# Nanobody design against a RelE/ParE family toxin

The target is a RelE/ParE family toxin from a cyanobacterial (Cyanophyceae) type II toxin-antitoxin system. The sequence used may be one domain of the protein.

Target sequence: MIKSFRCKDTEKLYNRVFVKKFSGLERSALKRLRILDSADTLEALANLPSNRLERLKGDRMGQYSIRINDQFRICFLWDDSPYDVEIVDYH

The site spans loop residues near the target's N-terminus (K3 to R6), a stretch from R55 to Y64, and a strand and loop between L77 and D84. The binder is a 117-residue nanobody, numbered sequentially along its chain rather than by an antibody scheme.

Starting design: QVQLVESGGGLVQAGGSLRLSCAASGIIFSDNPMAWYRQDPGKQRALVARILLKGETAYDDSVKGRFTISRDNAKNTVHLQMNSLKPEDTAVYYCNARDYYTSEEYWGQGTQVTVSS

Predicted complex (target, then binder):
Amino acid sequence: MIKSFRCKDTEKLYNRVFVKKFSGLERSALKRLRILDSADTLEALANLPSNRLERLKGDRMGQYSIRINDQFRICFLWDDSPYDVEIVDYH
Amino acid sequence: QVQLVESGGGLVQAGGSLRLSCAASGIIFSDNPMAWYRQDPGKQRALVARILLKGETAYDDSVKGRFTISRDNAKNTVHLQMNSLKPEDTAVYYCNARDYYTSEEYWGQGTQVTVSS
């Protein structure tokens, strides 16, 4: 169960509020957010290949990401639950 | 009112050690992942080390094996043990907290670390 969001725009999208920069992404992003929200372990996320689970480096070290599409990923921290959740544009 | 207060900075010769401390008040400390950042003049702050609620740690590659982050939830403190210091470790070091439930971020005022050759 997601405990918190890093940014207001991601939280708005999760609650089905329109966000201009995520226009057209809503269905795909909500699907992936629901997968993240229902995950009990990082292993469960890794066992779904479409997640493309990665451990991040640099300024996001200690974070993980799962894939929405070729352009967007969901970044998060993990302490028994995902938190600090943010949709990030890789372009 | 949230307050993060760093201490333990100073001048040290290369190869030496320092231990930074950050005392937190006004937050539920056990609900906050903690981190140390550092900043050179004219550069962006860089993440050095992070410690999560259950003690999992992550380090920048440049400090792995030399620096150790730890937390003491009973005393509301986070520490950075810095060993084998190099001149390139010279920076202002900032304590950082992020709330698990709200993602609110808090910063200390920073403490200067200067490593002489």
């Amino acid at each position: 169960m997601i405990k918190s969001f890093r940014c207001k725009d991601t939280e708005k999208l999760y609650n089905r509020v329109f966000v201009k920069k995520f226009s057209g992404l809503e269905r795909s992003a909500l699907k992936r957010l629901r997968i993240l929200d229902s995950a009990d372990t990082l292993e469960a996320l890794a066992n779904l290949p479409s997640n493309r689970l990665e451990r991040l480096k640099g300024d996001r070290m200690g974070q993980y990401s799962i894939r929405i599409n070729d352009q967007f990923r969901i970044c998060f921290l993990w302490d028994d639950s995902p938190y600090d959740v943010e949709i990030v544009d890789y372009h | 009112q949230v307050q993060l207060v760093e201490s333990g900075g100073g001048l040290v010769q290369a190869g030496g050690s320092l231990r930074l401390s950050c005392a937190a008040s006004g937050i539920i400390f056990s609900d906050n992942p903690m981190a140390w950042y550092r900043q050179d003049p004219g550069k962006q702050r860089a993440l050095v080390a992070r410690i999560l609620l259950k003690g999992e740690t992550a380090y920048d590659d440049s400090v792995k094996g030399r620096f150790t982050i730890s937390r003491d939830n009973a005393k509301n403190t986070v520490h950075l043990q810095m060993n084998s210091l190099k001149p390139e470790d010279t920076a202002v070091y900032y304590c950082n907290a992020r709330d698990y439930y709200t993602s609110e971020e808090y910063w200390g005022q920073g403490t200067q670390v200067t490593v002489s050759s």

All structures and binding effects here are model predictions, so experiments could show something different. Each variant makes one substitution in the current lead, the best design so far, and is compared with it.

## CDR3 near the target's N-terminus

D99E, in the binder's CDR3, is predicted to improve binding and becomes the current lead. Glutamate keeps the negative charge and reaches slightly farther. Both side chains only graze the target's S4, so the contacts do not explain the gain.

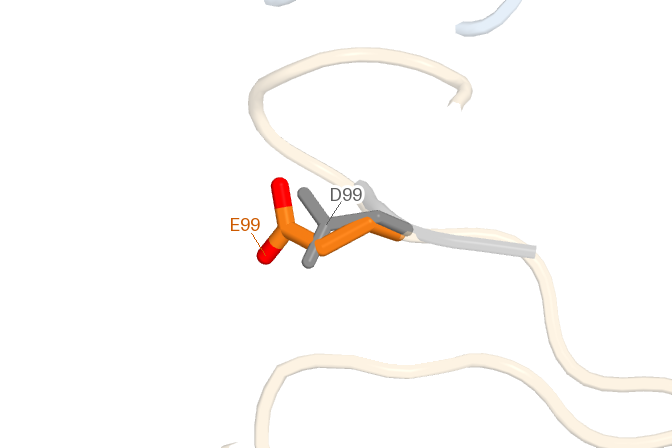
D99E, with no target residue close enough to draw; close-ups show the old side chain in gray, the new one in orange and target residues in blue. The close-ups each come from a single predicted structure, whose polar contacts are dashed; the text follows the consensus of the predictions, so the two can differ.

## CDR2 and CDR1 around the target's D79

With L53R in CDR2, computed binding goes up, and the substitution is carried forward. Leucine rests against the target's D79. Arginine keeps that contact, hydrogen-bonds with D79 through both its own backbone and the target's, and forms salt bridges with D79 and D80. A long, positive side chain plausibly suits this acidic pair better than a hydrocarbon does. Elsewhere, the binder's P33 and Y100 settle against D79, while its E56 loses a salt bridge to the target's R55 and its A58 leaves the target's M61.

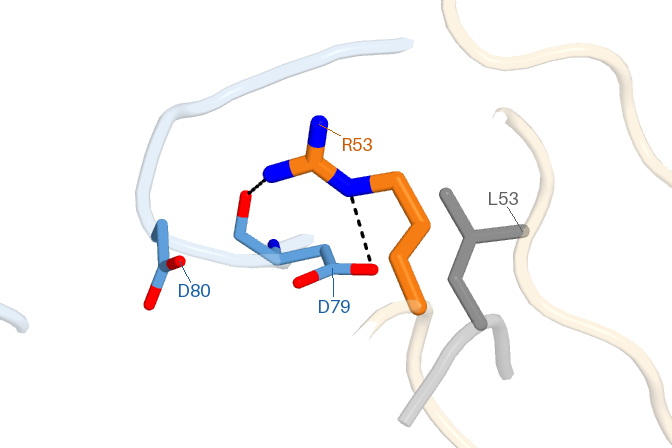
L53R beside the target's D79 and D80.

R50L, also in CDR2, ranks worse and is dropped. In this comparison arginine only brushes the target's G62, L77 and Y83, whereas leucine sits against G62. The binder's K54 gains contact with the target's D80, and its S103 loses packing on the target's D84. In the starting model R50 hydrogen-bonds to the backbone of the target's M61, so the loss may reflect a polar reach that leucine lacks.

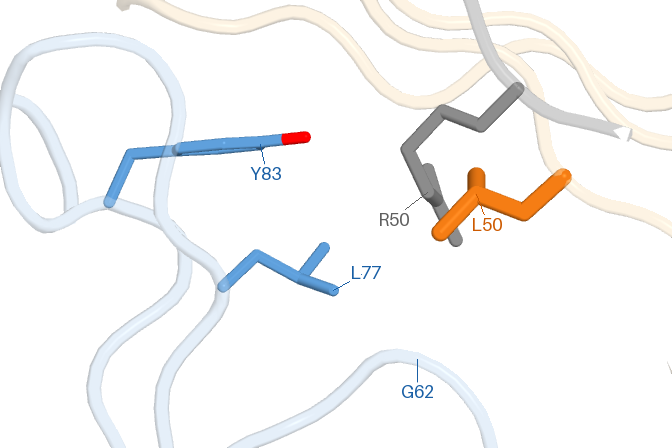
R50L with the target's G62, L77 and Y83.

P33A in CDR1 is predicted to strengthen binding and joins D99E and L53R in the current lead. Proline lies against the target's D79 and Y83, while alanine hardly reaches Y83. The binder's R50 now contacts the target's L77, and its R53 gives up the salt bridge to D80. A smaller, less constrained residue may let its neighbors settle better, though the contacts give no clear cause.

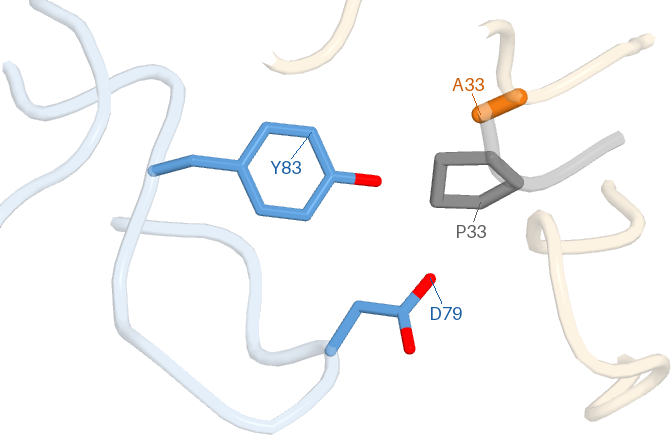
P33A near the target's D79 and Y83.

## CDR3 along the target's K3 to R6

Y100E in CDR3 ranks far worse. The binder's tyrosine bridges two parts of the site: it lies against the target's K3, D79 and Y83, bonds to S4 through its own backbone, and hydrogen-bonds to the backbone of D79. The glutamate variant yields no reliable bound model. Losing the ring while bringing negative charge toward the target's D79 and D80 is a likely reason.

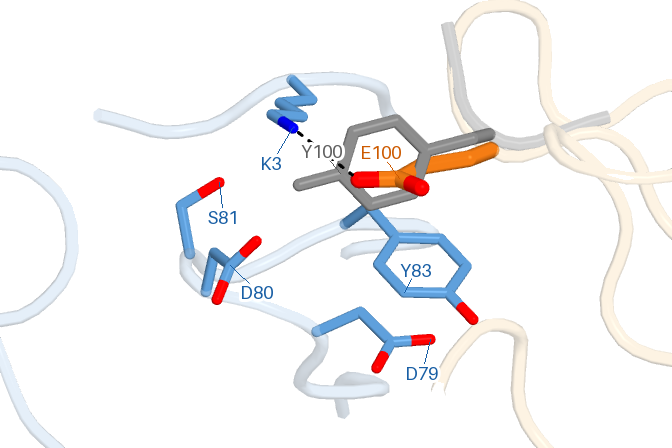
Y100E with the target's K3, D79, D80, S81 and Y83.

Computed binding goes down with S103D, farther along CDR3. Serine hydrogen-bonds to the target's S4 and D84 and to the backbone of F5. Aspartate touches F5 and D84 but makes none of these bonds, and it sets a negative charge beside D84. The spot appears to suit a small, neutral hydrogen-bond donor.

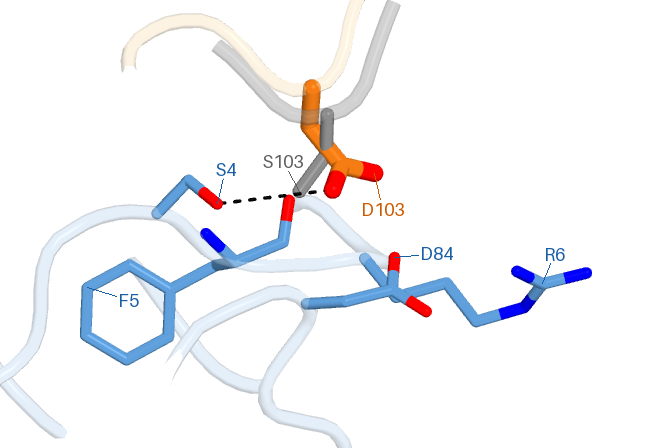
S103D with the target's S4, F5, R6 and D84.

Y101G is predicted to impair binding severely. Tyrosine and glycine alike make only marginal contact with the target's K3 and S4, so direct contacts do not account for this. The ring may support the shape of CDR3, which a flexible glycine would loosen.

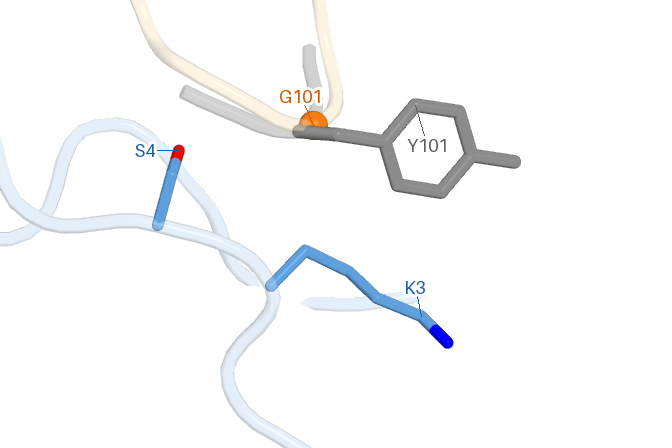
Y101G near the target's K3 and S4.

## CDR2 at the acidic pair

K54R leaves computed binding about the same and is not kept. The binder's lysine lies against the target's D80 and forms a salt bridge with it. Arginine still touches D80 but pairs its charge with D79, apparently an even trade.

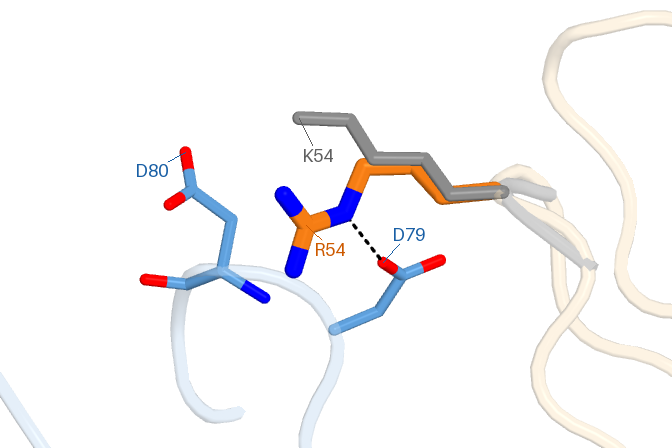
K54R beside the target's D79 and D80.

For R53Y, the prediction is much weaker binding. Tyrosine still rests on the target's D79 and bonds to it through the binder's backbone, but the salt bridge and the hydrogen bond to D79's backbone disappear. The binder's R50 also loses the target's L77. Bulk seems a poor substitute for arginine's charge and hydrogen-bond donors.

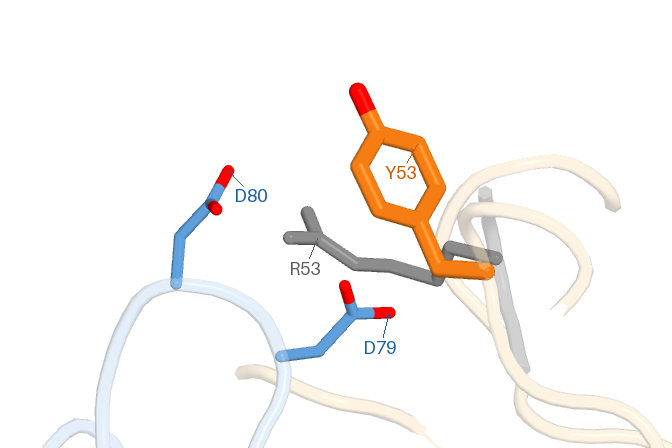
R53Y beside the target's D79 and D80.

## CDR3 between the target's K3 and Y83

Y100R is predicted to weaken binding. Arginine preserves the hydrogen bonds to the target's S4 and D79 and the contacts with K3 and Y83. However, it no longer packs against D79, and its positive charge sits close to K3, either of which could be costly. The binder's R53 regains its salt bridge to D80 and its Y101 meets K3, while its R50 leaves L77.

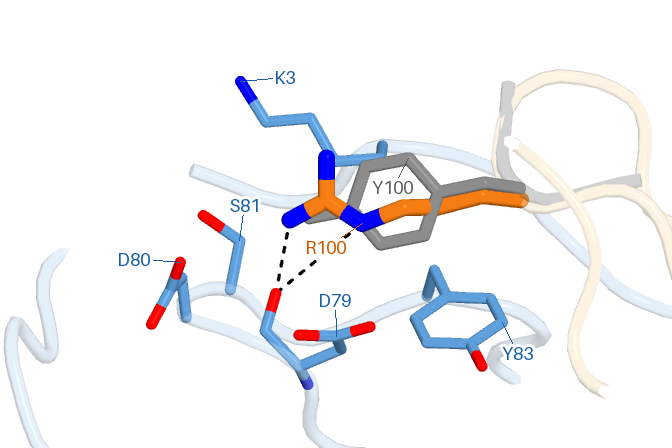
Y100R with the target's K3, D79, D80, S81 and Y83.

Y100Q also ranks worse than the current lead. Glutamine keeps the contacts with the target's K3 and Y83 and the backbone bond to S4, and adds a hydrogen bond to K3. Both of tyrosine's links to D79 are gone, which may outweigh the new bond. On the binder, R53 pairs with D80 but nears the like-charged K3, K54 bonds to D79 through its backbone, and R50 loses L77.

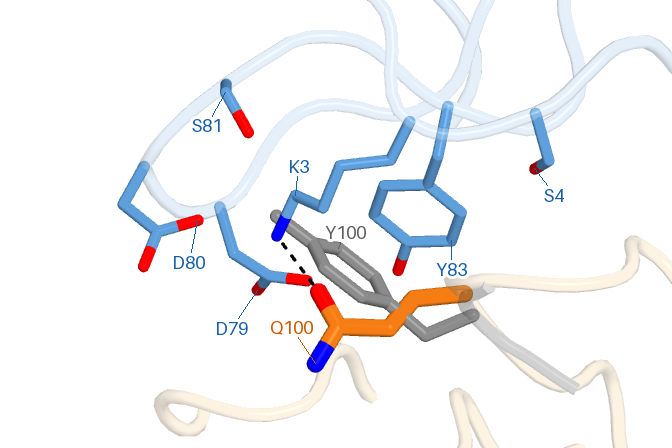
Y100Q with the target's K3, S4, D79, D80, S81 and Y83.

Computed binding drops sharply with Y100M. Methionine covers the same target residues as tyrosine (K3, D79 and Y83) and keeps the backbone bond to S4, and the binder's Y101 gains contact with K3. The hydrogen bond to D79's backbone is lost. Taken together, these substitutions suggest that the position needs both tyrosine's flat ring and its polar tip, with arginine and glutamine able to compensate in part.

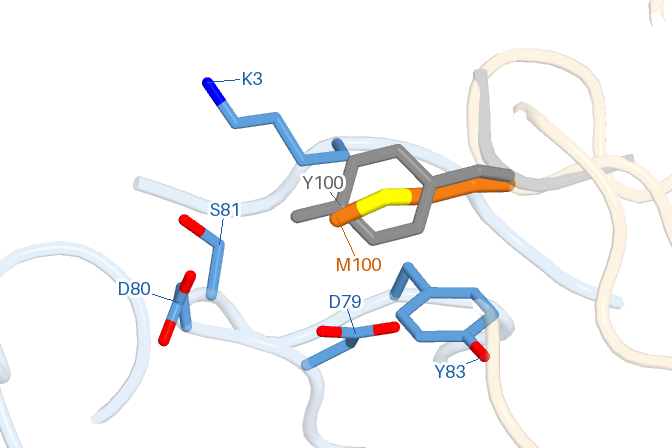
Y100M with the target's K3, D79, D80, S81 and Y83.

## CDR3 at the target's D84

R98Y ranks far worse. The binder's arginine lies against the target's D84 and forms a salt bridge with it, despite being near the positive R6. With tyrosine, the complex cannot be modelled with confidence. The charge pair probably helps anchor CDR3, although the ring might also fit badly.

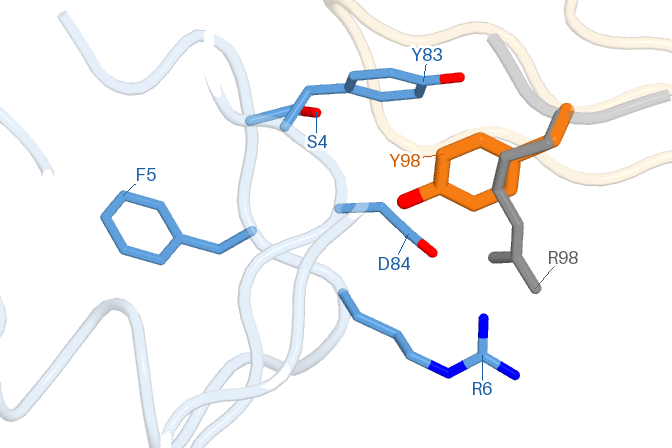
R98Y laid onto the earlier design's pose, with the target's S4, F5, R6, Y83 and D84.

## CDR2 and CDR3 on either side of the site

R53P in CDR2 is predicted to weaken binding greatly. Proline still touches the target's D79, but with no charge and no backbone NH it keeps neither the salt bridge nor the hydrogen bonds, the likely cause of the drop. The binder's K54 picks up packing and a backbone bond to D79, while its R50 loses L77.

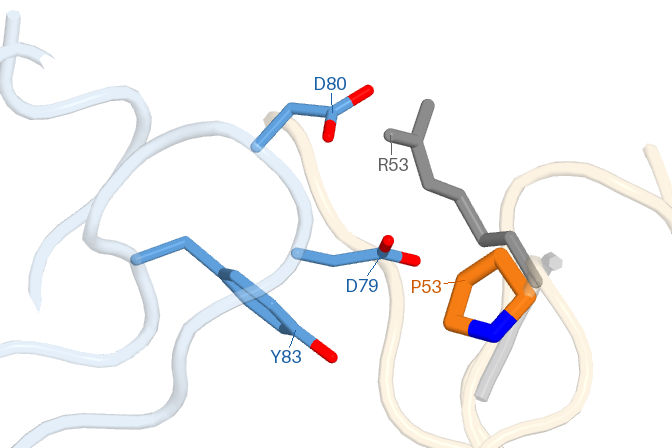
R53P with the target's D79, D80 and Y83.

Y101F in CDR3 makes little difference to predicted binding, and the current lead keeps tyrosine. Both rings just skim the target's K3 and S4. Set beside the glycine variant, this suggests that the ring matters and the hydroxyl is dispensable.

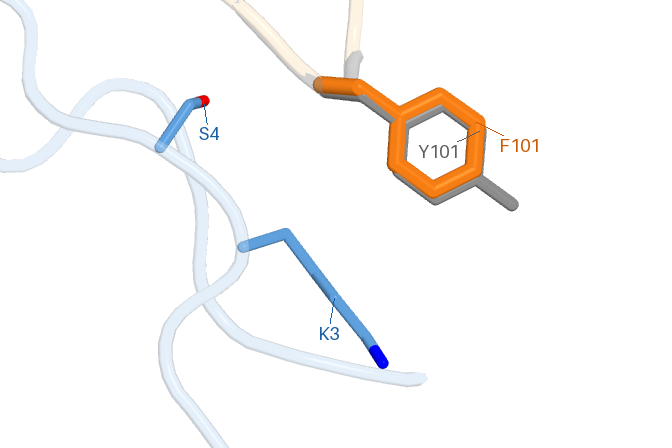
Y101F near the target's K3 and S4.

With R53N, computed binding falls steeply. Asparagine only grazes the target's D79 and Y83, giving up arginine's salt bridge and hydrogen bonds, and the binder's K54 moves into contact with D79. Polarity alone seems insufficient: arginine, the most favored residue tried here, is also the only one with a positive charge.

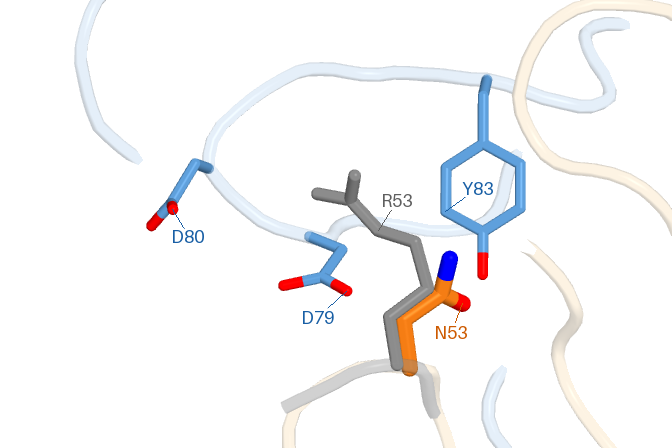
R53N with the target's D79, D80 and Y83.

S103H in CDR3 is predicted to impair binding heavily. No dependable pose emerges, so there are no new contacts to compare with serine's bonds to the target's S4, F5 and D84. Histidine may be too large for this spot, which fits with aspartate's failure to reproduce those bonds.

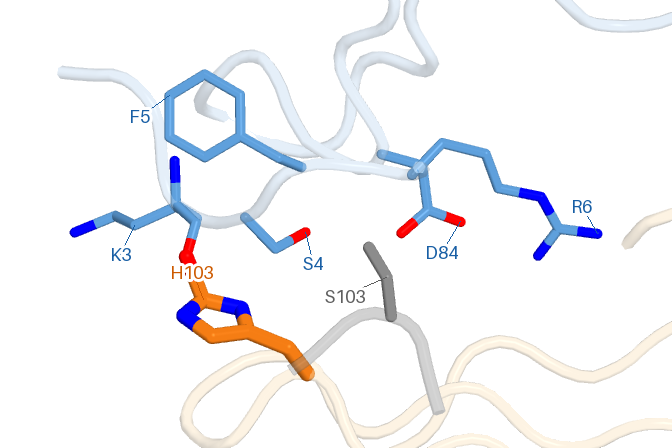
S103H with the target's K3, S4, F5, R6 and D84.

## The resulting design

The best design carries P33A, L53R and D99E. It ranks far better than the start, and its interface is predicted with confidence.

Final design: QVQLVESGGGLVQAGGSLRLSCAASGIIFSDNAMAWYRQDPGKQRALVARILRKGETAYDDSVKGRFTISRDNAKNTVHLQMNSLKPEDTAVYYCNAREYYTSEEYWGQGTQVTVSS

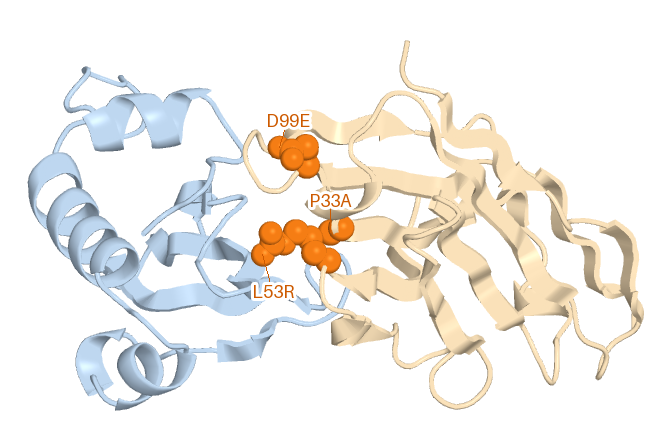
The final complex, with the target in pale blue, the binder in pale orange and the side chains that differ from the start as orange spheres.

## What the target wants from a binder

The predictions favor positive side chains facing the target's aspartates: arginine at binder position 53 for D79, lysine or arginine at 54 for D79 or D80, and arginine at 98 for D84. They favor tyrosine at 100, spanning the target's K3, D79 and Y83, and a small serine at 103, bonding to S4, F5 and D84.

In supporting positions, the models prefer an aromatic ring at binder position 101, arginine over leucine at 50, alanine over proline at 33 and glutamate over aspartate at 99. The binder's L47 and D60 rest on the target's M61, its L52 lies against D79, and its E56 pairs with R55 in the final model, but none of these positions is varied.

The predictions argue against acidic residues at binder positions 100 and 103, added bulk at 103, glycine at 101, and uncharged replacements at 53 or 98. They also disfavor every tested alternative to Y100, even those that keep most of its contacts.